Seen from the side chains: a minibinder for a bacterial DUF3168 protein

A tryptophan set in a beta strand, near a histidine and a leucine, is the most distinctive residue of this site on a bacterial DUF3168 domain-containing protein.

The target sequence: MNREPIYAALFAKISAIPGLVTTSRRLRHWSDVNAVEQPALFQVQVREHQRPRKGIPALVTFRCELYLYVNTGNDLHDVTPATQLNSFMDAIEAALAPDRLTGFQTLGGTVSHCWIEGDIVTDEGVLGAQAVAIIPVNILANN

The starting 64-residue minibinder: QSFEEIFEEVMDLLEEFMDEHGVSEDNADSAEEFLEERMPDMNSNVSTAIAVAMSLYLQAVKAQ

Modelled complex:
């Protein structure tokens, strides 16, 4: 099994979203990301769950988290931080939308299915100078 | 119910079918029907989970 192509395929999808200033697979704490580097999106590897089954190719479920930072307290704006955060969250969901014909998101044929599922944790700038969303992404692929 | 939970249920059913009937191309339609009959209300997640499971079944057929 080659893990790196799987994680790289996800990153290729999310890093192509228009309007992102910073994209990286190296997570940075939100206090270390300057306003001029935001909107920023970081991809993090969280866990892999292997469940071998008799007579079936081995399957691995990959869990990633996407950390989205959007600056809240910079110059005068006509757009609230929550509105911009929601716009990028919608763009992430659109970037990972399943193929209309097949019903799958295969990351260009690299995986069996990729989907957003689980609690999306948000903070609208209560803890700092940016709005934050942490988006769980799951990937199902053969070993 | 999450996709991961639905998929695990579908895969448990597929294993049950394979234990009873073995792995054969001739059984593919029967395997899919077995999964469809035993899953709750067909929604997009259930349909997707069954499609992925059947792709894996067919890979197992080719590995025979």

Every structure and ranking here came from a computed prediction of the interface, with no experiment behind it. Each step made substitutions in the binder and was compared with the running best.

Step 1, S2→R, ranked about the same as the start. It put a positive charge in the binder's N-terminal loop, but neither version could be placed reliably on the target, and the serine stayed.

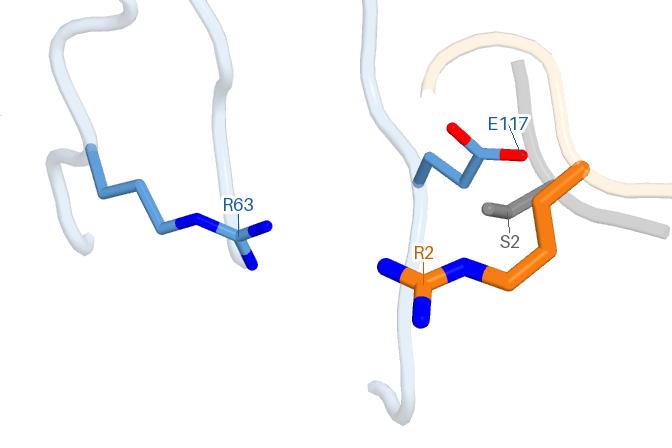
Binder S2→R near target R63 and E117, with the old side chain in gray, the new one in orange and target residues in blue. Here and below, any dashes link polar atoms that lie close in one sampled model; the text goes by what most predictions agree on, which may be fewer bonds.

In step 2, M11→L left the ranking essentially unchanged. Trading a flexible hydrophobic side chain for a branched one in helix 1 produced no dependable binding mode, and it was not kept.

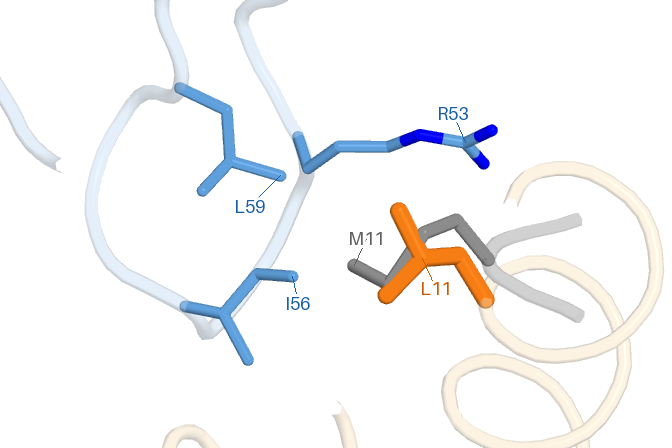
Binder M11→L with target R53, I56 and L59.

Q59→M, in step 3, brought neither a predicted gain nor a loss. With the polar amide gone from this helix 3 position, the binder's placement remained uncertain, so glutamine was retained.

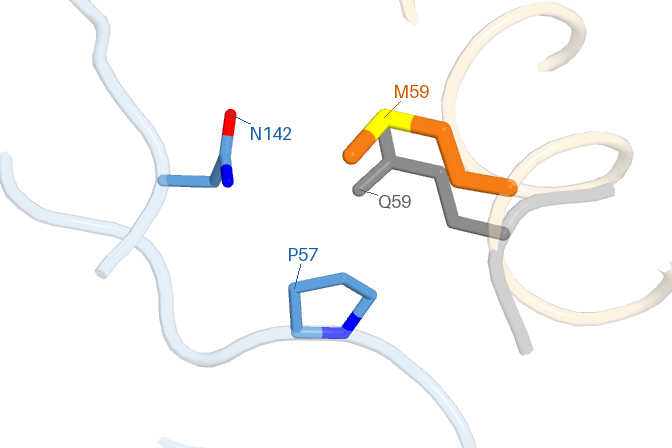
Binder Q59→M beside target P57 and N142.

Step 4 tried Q1→Y, which ranked level with the start. An aromatic ring at the tip of the N-terminal loop did not settle the docking, and it was dropped.

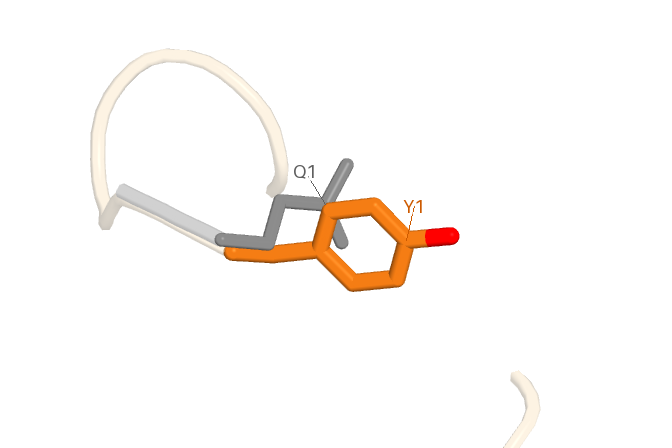
Binder Q1→Y, with no target residue near enough to be drawn.

Step 5 combined E15→K in helix 1 with L56→V in helix 3 and ranked lower. One reversed a charge and the other shortened a hydrophobic side chain, but there were no trustworthy contacts to explain the loss. The start remained the running best.

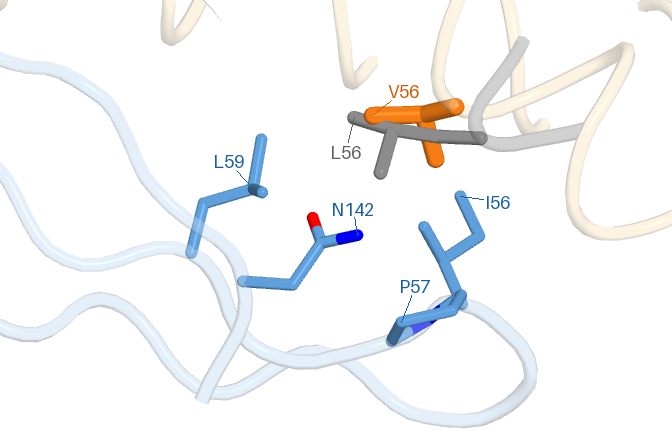
Binder L56→V among target I56, P57, L59 and N142.

In step 6, F3→W with A51→G was predicted to bind better, and both were carried forward. A well-defined complex now appeared. Binder W3, in helix 1, lay against H113, W115 and L140 on the target's strands and made a backbone hydrogen bond to target E117, while binder G51, in helix 3, only grazed target F104. The broad indole plausibly suited this largely aromatic patch, though losing the methyl at position 51 may also have let helix 3 approach.

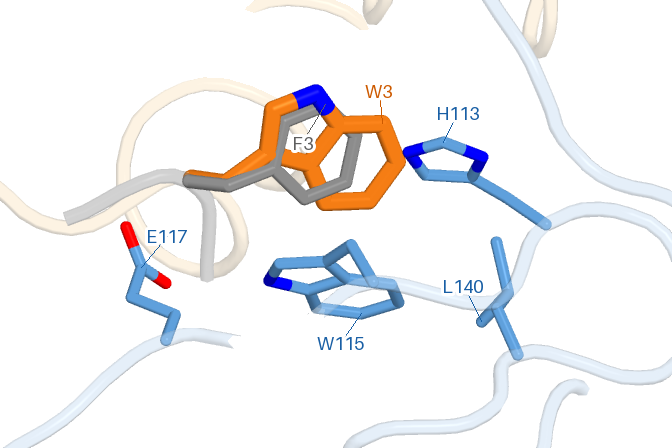
Binder F3→W with target H113, W115, E117 and L140.

Step 7, E8→R with Q59→G, ranked far worse and was discarded. Binder E8 had formed salt bridges with target R51 and R53, plus a backbone hydrogen bond to R53, and binder Q59 had hydrogen-bonded to target N142. Afterwards the complex was no longer well defined. Repulsion between arginines was a likely cause, but glycine also removed the amide and may have loosened helix 3.

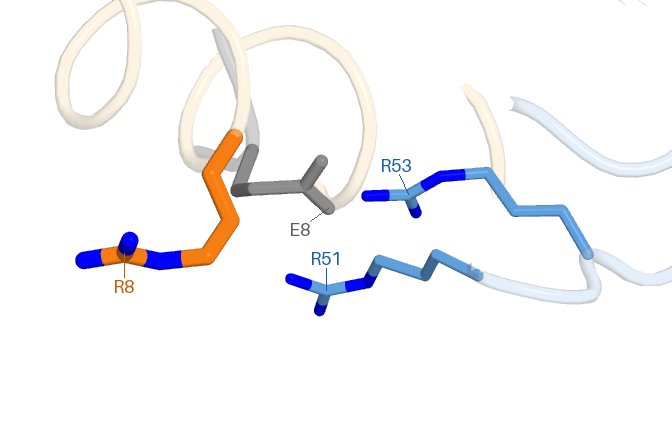
Binder E8→R facing target R51 and R53.

E8→Q and E15→W, in step 8, gave a poorer predicted binder, and neither was kept. Both glutamates had paired with target R53, and E8 with target R51 too. With neutral residues in their place, the binder had no reliable position, which suggested that negative charge mattered opposite these arginines, although the tryptophan's bulk could have contributed.

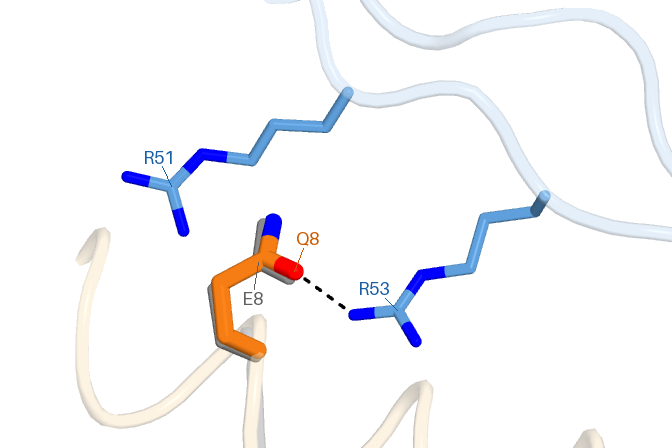
Binder E8→Q next to target R51 and R53.

Step 9 repeated M11→L on the new running best, and it ranked worse. Both side chains rested against target R53. Elsewhere, binder M18 gained contact with target I56 and binder D19 a salt bridge with target K54, while binder E4 stopped packing against target T61. These mixed changes did not clearly explain the loss. Methionine stayed, and the neutral result of step 2 had proved a poor guide once an interface existed.

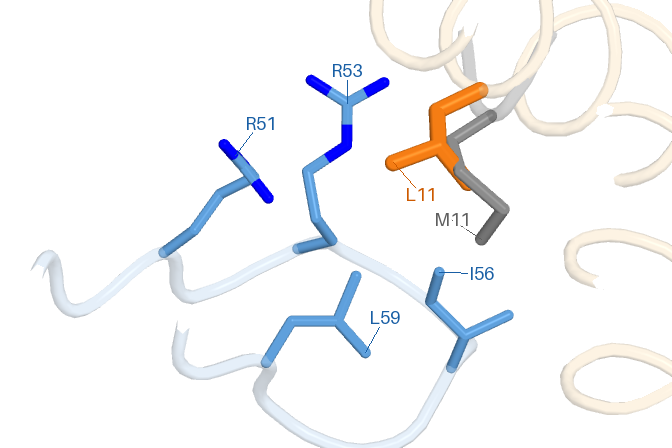
Binder M11→L amid target R51, R53, I56 and L59.

In step 10, E4→L was a predicted gain and entered the running best. The helix 1 glutamate had leaned on target T61 and hydrogen-bonded to it. Leucine only brushed target T61, W115 and E117, while binder D19 picked up a salt bridge with target K54. Giving up a hydrogen bond may have paid because a nonpolar side chain sits more comfortably than a carboxylate beside a tryptophan and another glutamate.

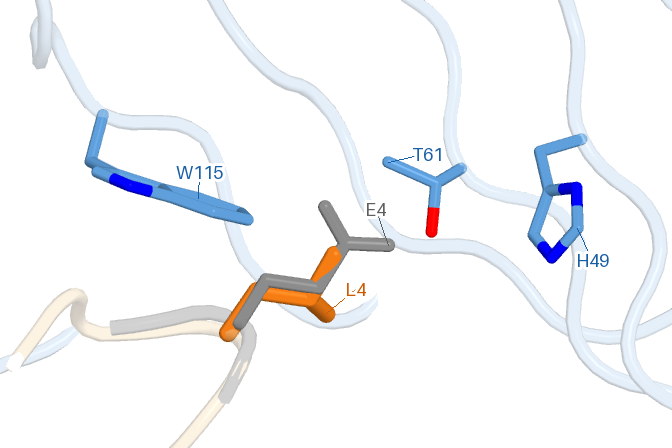
Binder E4→L with target H49, T61 and W115.

Step 11, L56→Y, was predicted to bind worse, so leucine remained. It had touched target L59 and N142. Tyrosine kept both, reached target I56 and hydrogen-bonded to target S112, but binder V52, a turn away, lost target H113. The larger ring may have won its extra contacts by pushing helix 3 out of position.

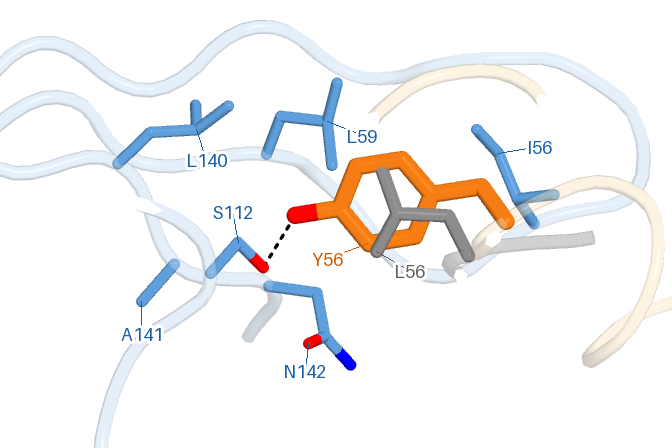
Binder L56→Y among target I56, L59, S112 and N142.

With T48→S in step 12, the design ranked higher and became the running best. The helix 3 threonine had sat against target F104 and H113, whereas serine met G103 in the target's loop. Binder M18 also lost contact with target G55. The contacts offered no obvious reason for a gain, though a smaller side chain may have fitted more easily beside that loop.

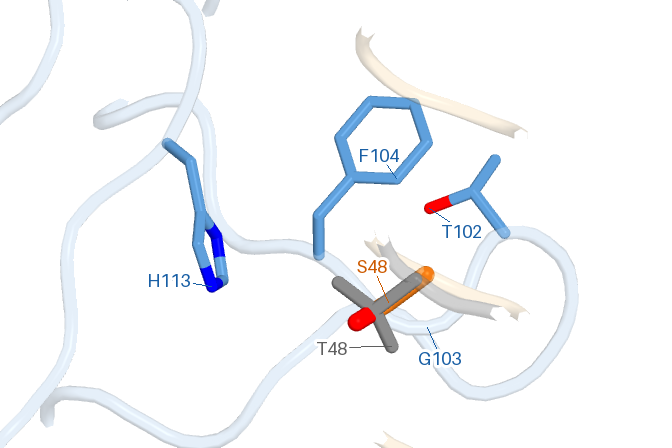
Binder T48→S near target T102, G103, F104 and H113.

Step 13 paired S2→M with F7→L, a large predicted loss, and both were rejected. Binder position 2 still skimmed target E117, and position 7, in helix 1, still met target L59 and L140. Binder M11, M18 and S48 gained packing, but binder D19 lost its salt bridge with target K54 and binder V52 lost target H113. Phenylalanine probably covered the target leucines better, although its effect was not isolated.

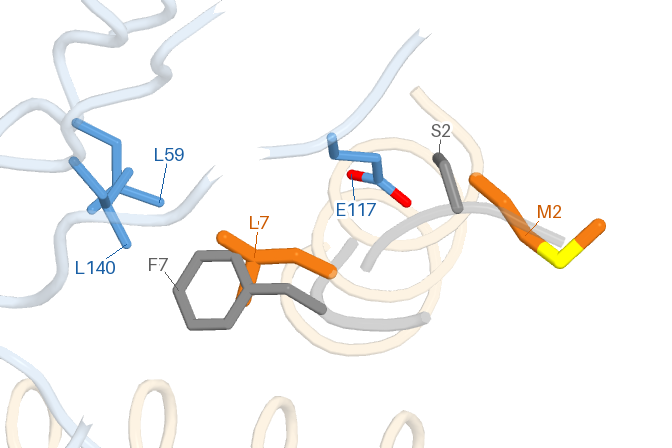
Binder F7→L and S2→M with target L59, E117 and L140.

In step 14, W3→H with D12→Y ranked far lower and was set aside. Binder W3 had covered target H113, W115 and L140, and binder D12, further along helix 1, had formed a salt bridge with target R53. The variant could not be docked with confidence. The smaller, more polar ring, the missing charge or both could have been responsible.

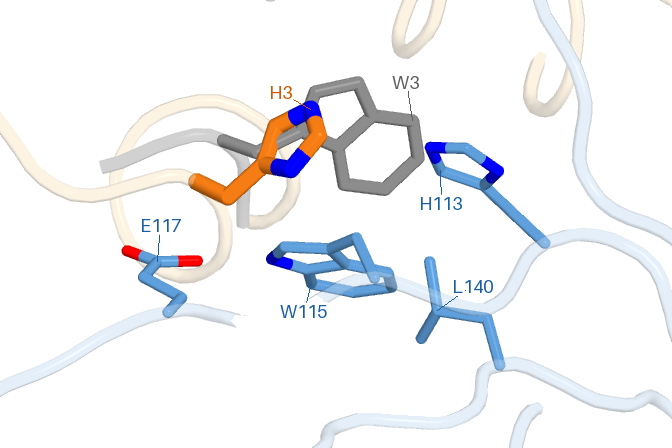
Binder W3→H beside target H113, W115, E117 and L140.

Step 15 made two reversions, W3→F and S48→T, and was predicted to bind much worse, leaving the running best unchanged. Phenylalanine kept target H113 and W115 and the backbone hydrogen bond to E117, but missed L140. Threonine returned to target F104 and H113, while binder M18 regained target G55 and binder V52 lost target H113. Step 12 had already favored serine, so the loss could not be assigned to position 3 alone.

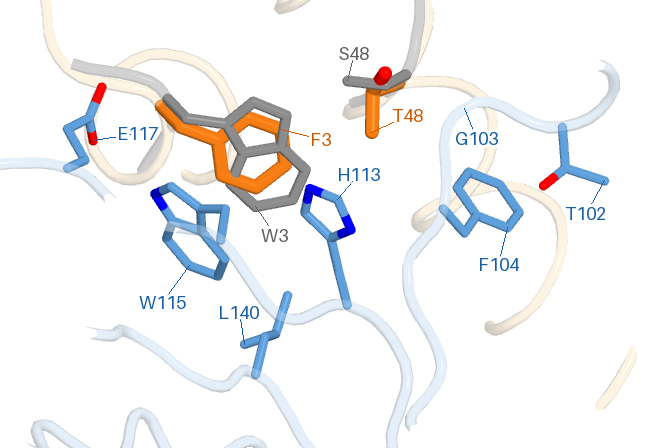
Binder W3→F and S48→T with target G103, F104, H113, W115, E117 and L140.

E8→D and L58→R, in step 16, made a better predicted binder, and both were kept. Aspartate preserved the salt bridges with target R51 and R53 and restored a backbone hydrogen bond to R53 that glutamate had by then lost. Binder E15 stopped packing against R53 but still paired with its charge. Position 58, in helix 3, had no lasting target contact before or after. The shorter acid was the more direct explanation, though an indirect benefit from the arginine remained possible.

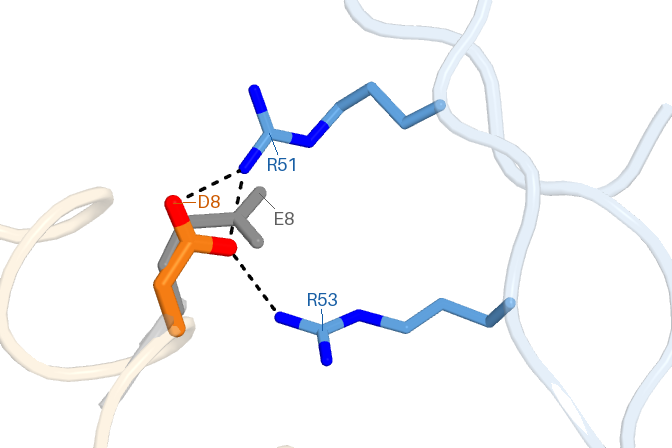
Binder E8→D opposite target R51 and R53.

Step 17, W3→F with Q59→V, ranked far worse and was not adopted. Phenylalanine again fell short of target L140 while keeping the other position 3 contacts. Valine exchanged the hydrogen bond to target N142 for contact with target P57, and binder M18 picked up target G55. Every replacement of W3 had now accompanied a large predicted loss, which pointed to the indole's reach, although a second substitution was always present.

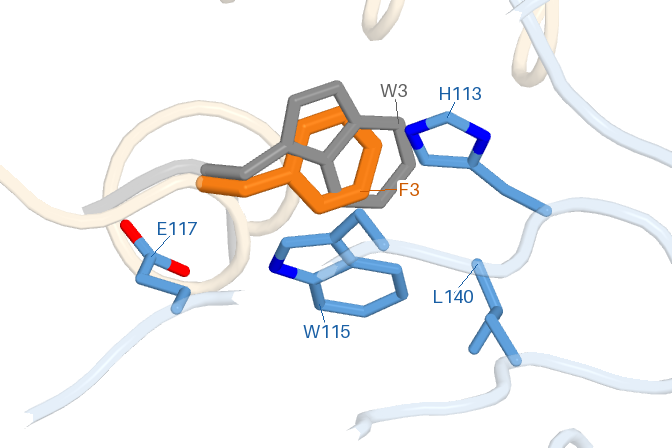
Binder W3→F against target H113, W115, E117 and L140.

The best design overall came from step 16. It carried F3→W, E4→L, E8→D, T48→S, A51→G and L58→R, ranked far better than the start and had a confidently predicted interface.

Its sequence: QSWLEIFDEVMDLLEEFMDEHGVSEDNADSAEEFLEERMPDMNSNVSSAIGVAMSLYRQAVKAQ

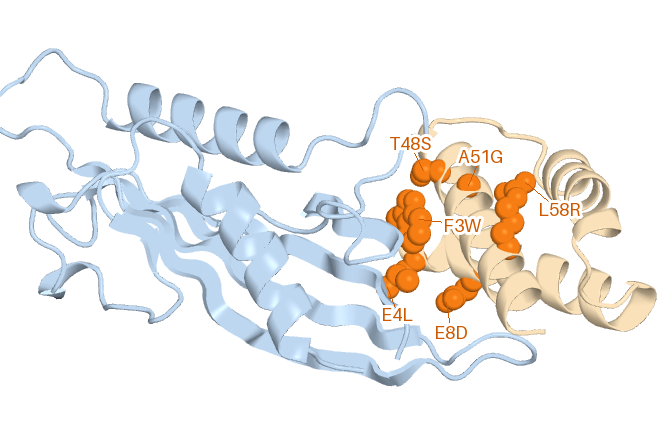
The whole final complex, with the target in pale blue, the binder in pale orange and side chains that differ from the start as orange spheres.

For this target, the predictions favored a binder whose helix 1 began hydrophobic and continued acidic. Facing the target's strands, they favored tryptophan at position 3 over H113, W115 and L140, leucine at 4 by T61 and W115, and phenylalanine at 7 on L59 and L140. Further along, binder D8, D12 and E15 surrounded target R53, with D8 also reaching target R51 and D19 pairing with target K54. Binder M11 and M18 added nonpolar contact with target I56.

On helix 3, the predictions favored small residues at 48 and perhaps 51, valine at 52 against target F104 and H113, leucine at 56 on target L59, and glutamine at 59 to hydrogen-bond with target N142. Single substitutions argued against glutamate at 4, leucine at 11, threonine at 48 and tyrosine at 56. Paired ones warned, less specifically, against shrinking the aromatics at 3 and 7, removing the acids opposite the target's arginines, or giving up the amide at 59.